# Changing a minibinder against a PqqD family protein

The target was a PqqD family protein from Cryptobacteroides.

Target sequence: MKIRKGLKLRKIGSCHMVVKPGSKADLTDVYTLNGTAAWLWQKASGTDFTPEMMAGWLCDEYDVDRDTAEHDTAAMLEDWKKAGLLQDSAE

Starting binder sequence: SKEEEFKRLMREFLKKYRSKLGRLLLKIAEKDPKYFREAIKFFIETLEKENADEKYINKFKAILQ

Predicted structure:
Amino acid sequence: MKIRKGLKLRKIGSCHMVVKPGSKADLTDVYTLNGTAAWLWQKASGTDFTPEMMAGWLCDEYDVDRDTAEHDTAAMLEDWKKAGLLQDSAE
Amino acid sequence: SKEEEFKRLMREFLKKYRSKLGRLLLKIAEKDPKYFREAIKFFIETLEKENADEKYINKFKAILQ
Repeated sequence: MKIRKGLKLRKIGSCHMVVKPGSKADLTDVYTLNGTAAWLWQKASGTDFTPEMMAGWLCDEYDVDRDTAEHDTAAMLEDWKKAGLLQDSAE
Repeated sequence: SKEEEFKRLMREFLKKYRSKLGRLLLKIAEKDPKYFREAIKFFIETLEKENADEKYINKFKAILQ
């Protein structure tokens, strides 16, 4: 999996965000991230990662059990996919 | 003040255009005004990428002067 090219994580104050391309309904759509998700984004950005790699990063950094990390990672990556933040596998 | 100018201009902009980023940046500036210049710079950059209403881009730029 890869994060889509051209997406940049921005932090203003305590708020982490990624701006998505605008639409007819919204000129400037934005996806907000909590601190853990922002940390994972930075680790993943510019890499070809797997859900297993990301779960491992969580386990190493946050002292969370593997089953919880895998579940939370899968849920987050599904959200990223739905928000259009992930590059298609053909690229 | 420049931060009050930003907030007033953003509220005016949001009456005409839907912008989730604009609403978020307004909330950030209301909560902690010291970030308003960073918020303006980011919003200008984003509006330019979207080829949005140039009148508003120029108004936001004028606040930074």

Every structure and outcome here came from computational prediction, and none was measured in an experiment.

## Design 1: F13Q and F43A

Changing the starting sequence by F13Q and F43A gave a far poorer predicted binder. The binder's Phe13, in helix 1, had rested against target Leu27, while its Phe43, in helix 3, had grazed target Thr28. The variant could not be placed reliably on the target. Removing two aromatic rings may have weakened the binder's own fold as well as its interface.

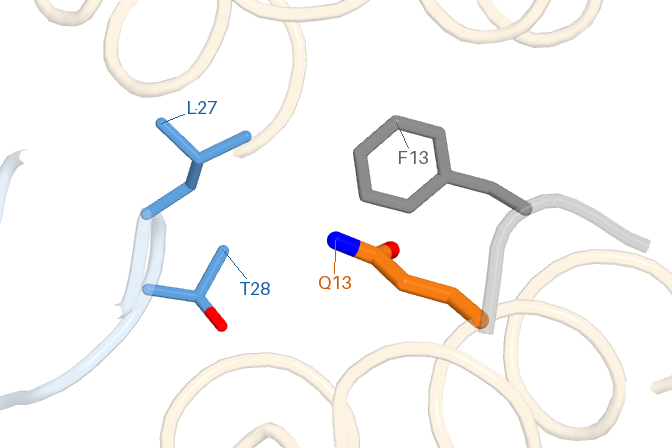
F13Q near target Leu27 and Thr28, with the old side chain in gray, the new one in orange and target residues in blue. Here and below, any dashes link polar atoms that lie close in one sampled model; the description keeps to bonds found in a majority of the models.

## Design 2: F13M and S19K

With F13M and S19K, the design was a much poorer predicted binder than the parent sequence. Binder Ser19, in the loop before helix 2, had formed a hydrogen bond to target Thr28, and binder Phe13 had touched target Leu27. No dependable arrangement of the complex emerged. A long lysine may fit badly in place of serine, but losing the ring could matter just as much.

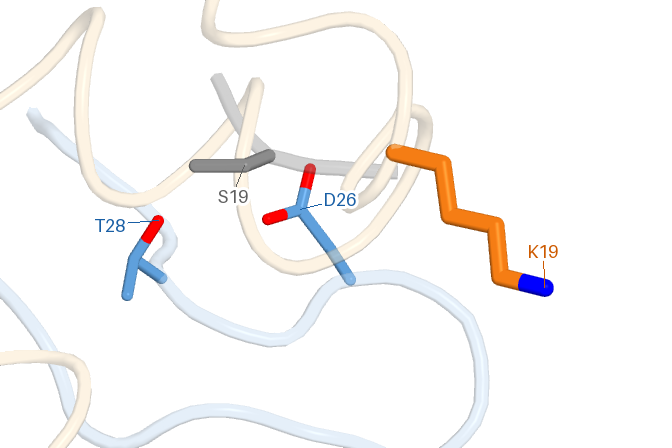
S19K near target Asp26 and Thr28, with the variant overlaid on the parent's pose.

## Design 3: E4R, E5R and Q65N

E4R, E5R and Q65N left predicted binding about the same, and the parent sequence was retained. Neither the two helix 1 positions nor the binder's last residue held a steady target contact before or after, which probably explains why even two charge reversals were tolerated.

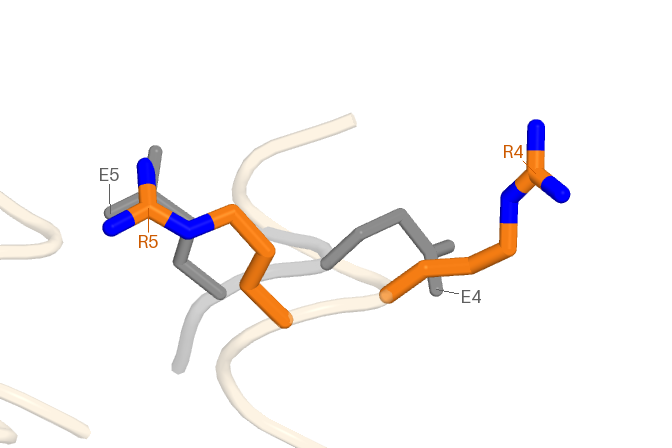
E4R and E5R, with no target residue close enough to be drawn.

## Design 4: K20Y and L25I

Together, K20Y and L25I in helix 2 made a far poorer predicted binder. Binder Lys20 had formed a salt bridge with target Asp29 and a backbone hydrogen bond to target Asp26. Tyrosine lost both, though it kept the backbone pairing with target Thr28. Binder residue 25 only brushed target Ile12 in either form. Removing a positive charge beside two aspartates was a plausible cost, but the changes were not separated here.

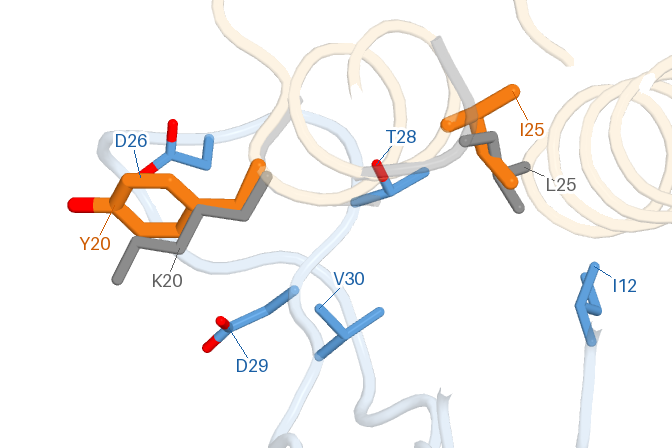
K20Y and L25I with target Ile12, Asp26, Thr28, Asp29 and Val30.

## Design 5: L25M and A39P

The design carrying L25M and A39P was a poorer predicted binder. Both new side chains sat more closely against target Ile12, and the methionine also reached target Met17. Elsewhere, binder Lys20 lost its backbone pairing with target Thr28, and binder Ile28 left target Cys15. Proline cannot donate a helical backbone hydrogen bond, so strain in helix 3 may have outweighed the added packing.

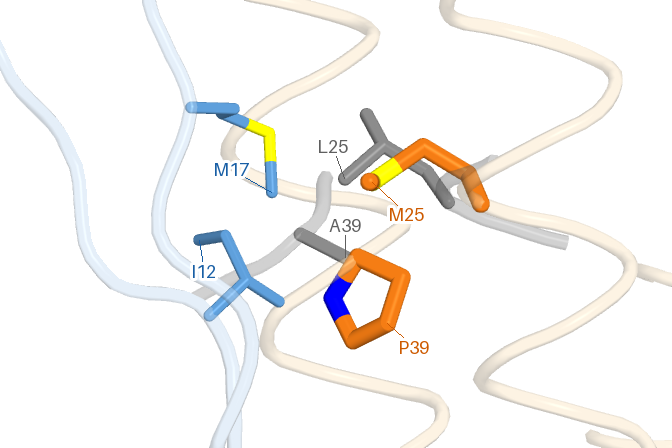
L25M and A39P beside target Ile12 and Met17.

## Design 6: R18N and F42D

R18N with F42D yielded a poorer predicted binder. In the binder's loop, Asn18 kept the backbone pairing with target Leu27 and hydrogen-bonded to the backbone of target Ala25. In helix 3, binder Phe42 had covered target Arg10, Ile12, Met17 and Val19. Aspartate gave up the last two and formed a salt bridge with target Arg10, while binder Glu45 lost its own. Uncovering a hydrophobic patch probably cost more than the new polar contacts returned.

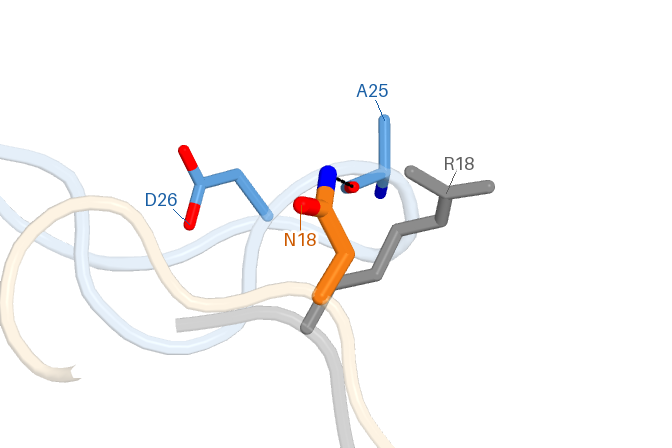
R18N near target Ala25 and Asp26.

## Design 7: R18E, L24E and E38Q

Combining R18E, L24E and E38Q produced a poorer predicted binder. Binder Leu24, in helix 2, had nestled among target Cys15, Met17, Val30 and Thr32, whereas glutamate reached only the threonine. Binder Glu18 lost the backbone pairing with target Leu27, and binder Gln38 still met target Ile12. Negative charge probably suited neither the largely nonpolar strand surface nor the acidic target loop, though no single change could be blamed.

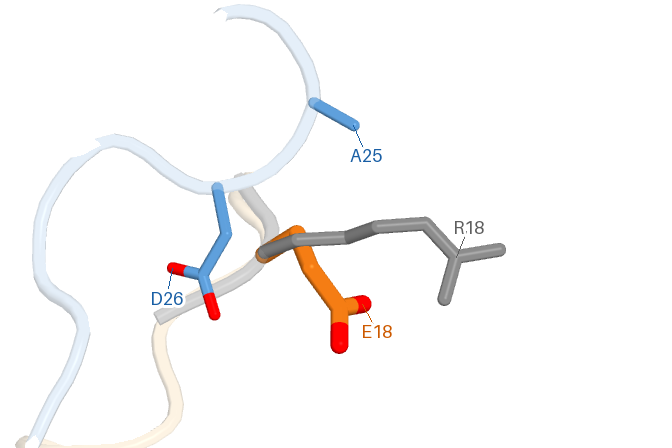
R18E near target Ala25 and Asp26.

## Design 8: F36W and F42Y

F36W and F42Y, both in helix 3, made a better predicted binder, which became the parent sequence. Binder Tyr42 covered target Arg10, Ile12, Met17 and Val19 just as phenylalanine had, and binder residue 36 had no lasting target contact in either form. Tyrosine keeps a flat ring for hydrophobic packing while adding a polar tip, but the contacts did not explain the gain or show which change supplied it.

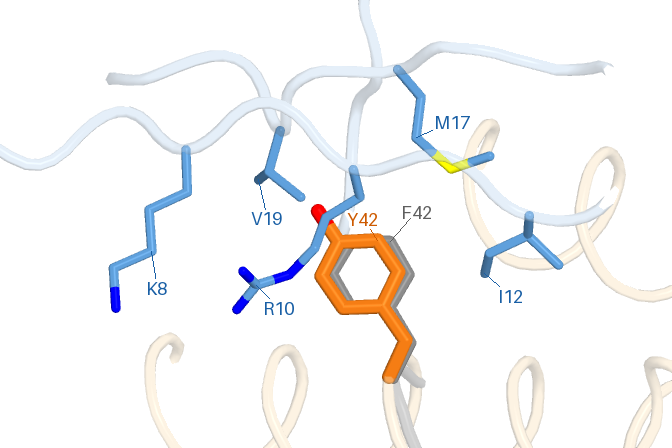
F42Y with target Lys8, Arg10, Ile12, Met17 and Val19.

## Design 9: L25R, E38D and Y42F

After L25R, E38D and Y42F, the design was a far poorer predicted binder than its new parent. The binder's Leu25 had lain against target Met17, its Glu38 against target Ile12, and its Tyr42 against both. The variant had no trustworthy placement. Since phenylalanine at position 42 had been compatible with the starting interface, the charged arginine or the shortened acid seemed the likelier cause.

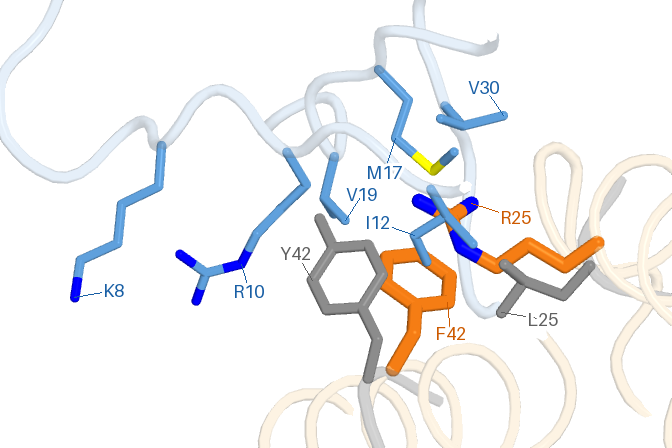
Y42F and L25R overlaid on the parent's pose, near target Arg10, Ile12, Met17, Val19 and Val30.

## Design 10: T46V, E50K and A52L

T46V, E50K and A52L gave a better predicted binder, and all three were carried forward. In helix 3, binder residue 46 switched from target Thr28 to target Val19, a natural partner for valine. Binder Glu50 had only skimmed the target loop, but lysine lay against target Leu27 and hydrogen-bonded to its backbone. The binder's loop residue 52 kept touching that leucine, while its Phe13, Tyr17 and Arg18 lost interactions with it. This rearranged grip may explain the gain, which belonged to the changes as a group.

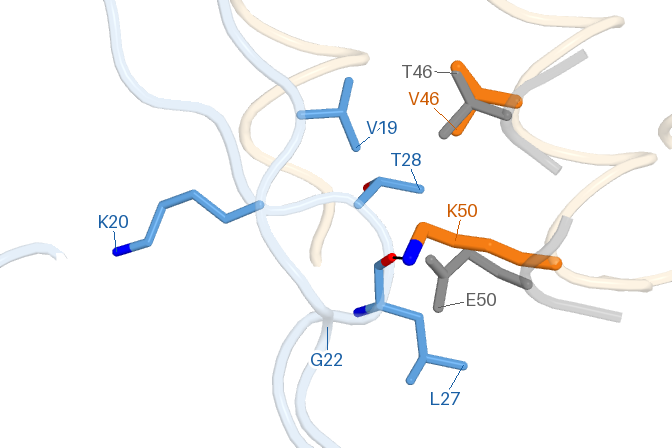
E50K and T46V with target Val19, Lys20, Gly22, Leu27 and Thr28.

## Design 11: S19G

S19G alone made a poorer predicted binder. The binder's serine had hydrogen-bonded to target Thr28, which glycine scarcely touched, and binder Lys50 also lost its bond to target Leu27. A regained backbone pairing between binder Lys20 and target Thr28 did not compensate. The small hydroxyl probably helped position the two loops, and glycine may also have added unwanted flexibility.

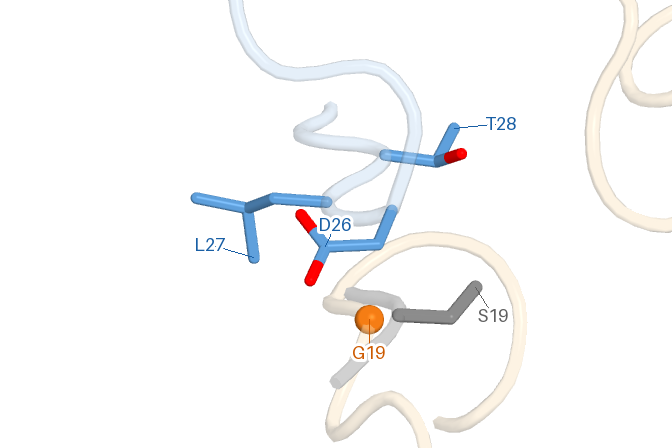
S19G beside target Asp26, Leu27 and Thr28.

## Design 12: L25D and I28V

The helix 2 changes L25D and I28V resulted in a much poorer predicted binder. In the parent, binder Leu25 had contacted target Met17, and binder Ile28 had contacted target Ile12 and Cys15. The variant's position was too uncertain to read new contacts. Introducing a charge while shortening its neighbor probably undermined this hydrophobic face.

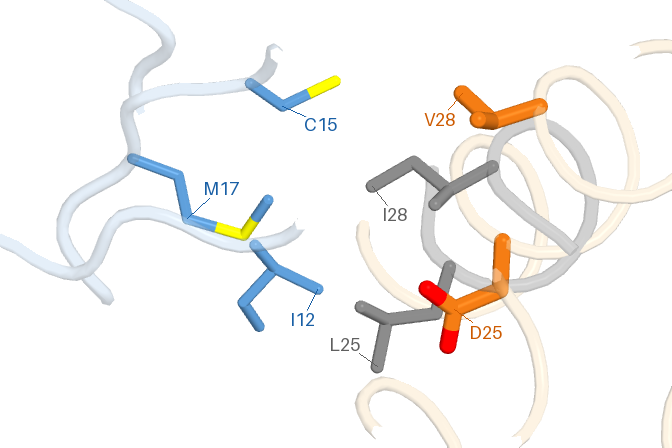
I28V and L25D with target Ile12, Cys15 and Met17.

## Design 13: K20Y

On its own, K20Y gave a poorer predicted binder. The binder's tyrosine still leaned on target Asp29 but could not replace lysine's salt bridge, and binder Lys50 lost its hydrogen bond to target Leu27. This supported the inference from design 4 that positive charge suited this spot. The larger drop there involved another parent and a second change.

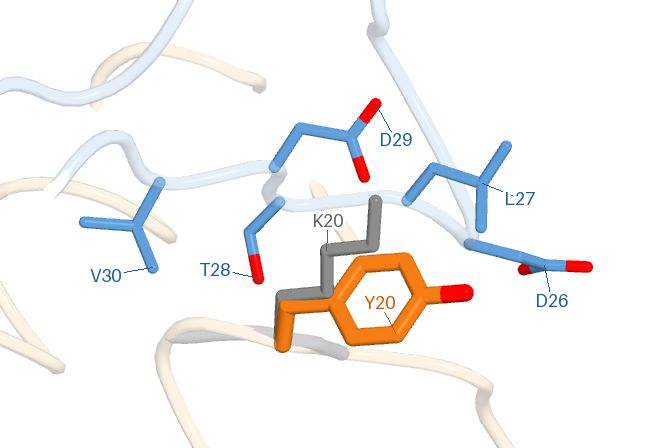
K20Y with target Asp26, Leu27, Thr28, Asp29 and Val30.

## Design 14: E38F

The E38F design was a poorer predicted binder. In this parent, binder Glu38 in helix 3 had formed a salt bridge with target Arg10 and rested on target Ile12. Phenylalanine lost the bridge and hardly reached the isoleucine, while binder Lys50 lost its bond to target Leu27. A larger hydrophobic side chain thus brought no extra packing at this position.

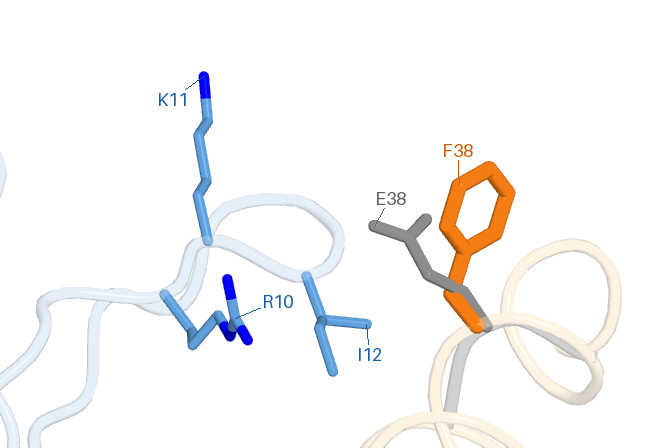
E38F beside target Arg10, Lys11 and Ile12.

## Design 15: L52H

L52H produced a better predicted binder and was adopted into the parent sequence. Histidine, in the loop after helix 3, touched target Leu27 as leucine had. The visible difference lay at binder Lys50, which exchanged its hydrogen bond to target Leu27 for bonds to the backbone of target Lys20 and Pro21. Histidine may therefore have helped indirectly, by letting its neighbor settle differently.

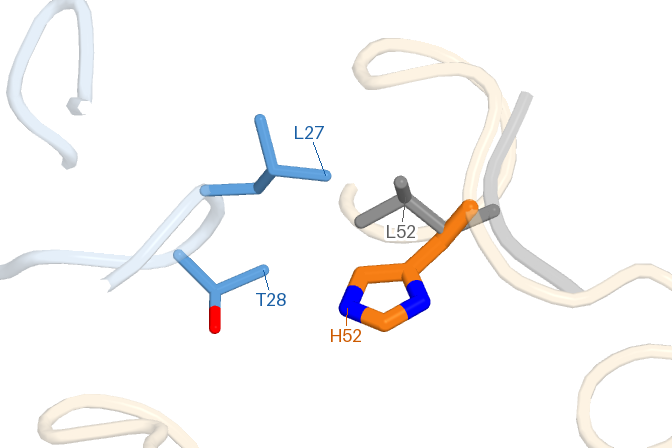
L52H near target Leu27 and Thr28.

## Design 16: K50V

With K50V, the design became a far poorer predicted binder. Binder Lys50 had bonded to the backbone of target Lys20 and Pro21 and lain along target Leu27, whereas valine merely grazed target Ser23. Lysine offers a long nonpolar stem and an amino group that can donate to backbone carbonyls. Losing both reach and donor probably accounted for the drop.

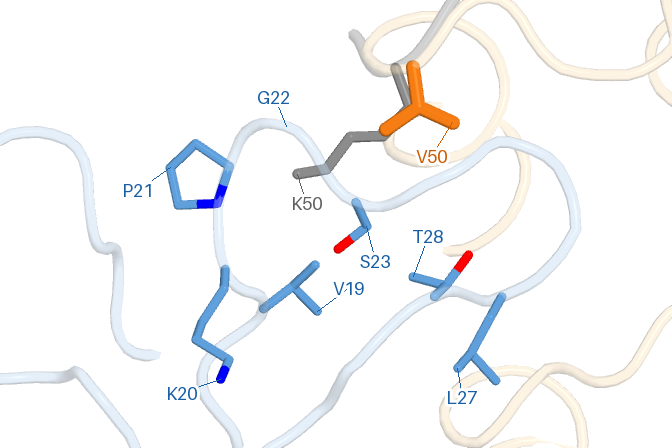
K50V with target Lys20, Pro21, Ser23, Leu27 and nearby residues.

## Design 17: L21M and K50W

Pairing L21M with K50W made a much poorer predicted binder. Binder Met21, in helix 2, preserved leucine's contacts with target Val19, Thr28 and Val30. Binder Trp50 pressed against target Val19, Lys20 and Pro21 but made none of lysine's hydrogen bonds. Read alongside K50V, this suggested that bulk could not replace those bonds, although the methionine may also have contributed.

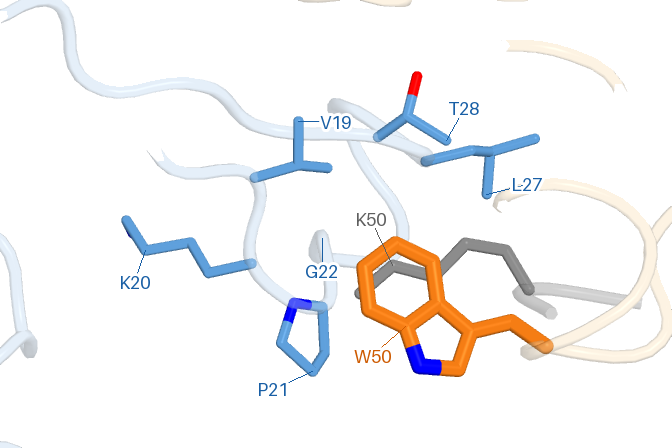
K50W with target Val19, Lys20, Pro21, Gly22, Leu27 and Thr28.

## Design 18: E38Q

E38Q gave a predicted binder comparable to the parent sequence, which was kept. The binder's glutamine lost the salt bridge to target Arg10 and only brushed target Lys11 and Ile12. That bridge therefore appeared dispensable, and its loss alone could not explain E38F. Phenylalanine's bulk or lack of polarity was the more likely problem.

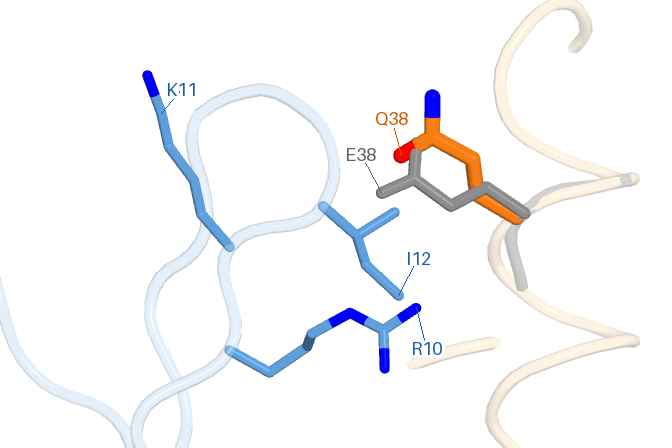
E38Q beside target Arg10, Lys11 and Ile12.

## The resulting sequence

Design 15 was the best overall, a far better predicted binder than the start, with a confidently modelled interface. Relative to the starting sequence, it carried F36W, F42Y, T46V, E50K and A52H.

Final binder sequence: SKEEEFKRLMREFLKKYRSKLGRLLLKIAEKDPKYWREAIKYFIEVLEKKNHDEKYINKFKAILQ

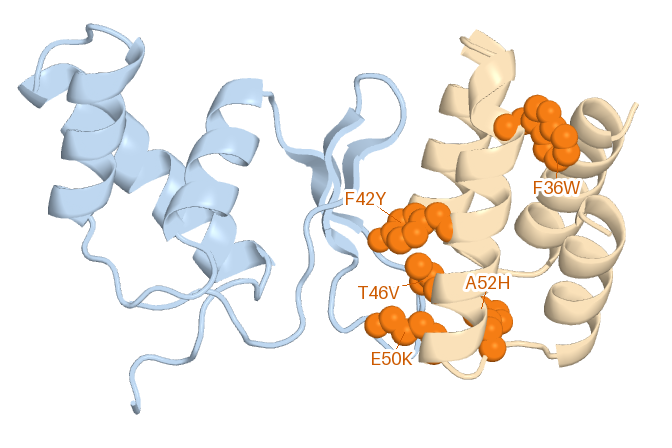
The whole final complex, with the target in pale blue, the binder in pale orange and side chains that differ from the start as orange spheres.

## What this target wanted from a binder

The predictions favored a hydrophobic face over the target's strand residues Ile12, Cys15, Met17, Val19 and Val30. The binder supplied aliphatic side chains at Leu21, Leu24, Leu25, Ile28 and Val46, and rings at Tyr35 and Tyr42. Designs that put charge at binder position 24, 25 or 42 all fared worse, though each included other changes.

Along the target's loop, the predictions favored specific polar partners, each supported by a single change. These were binder Ser19 for target Thr28, binder Lys20 for target Asp29, and especially binder Lys50 for the backbone of target Lys20 and Pro21. Histidine was preferred to leucine at binder position 52, beside target Leu27. Binder position 38 accepted glutamate or glutamine, but phenylalanine was disfavored.

The predictions argued most clearly against replacing the binder's Ser19 with glycine, Lys20 with tyrosine or Lys50 with a hydrophobic residue. More tentatively, because the changes came in pairs, they favored keeping the binder's Phe13 and Phe43 and avoiding proline within helix 3.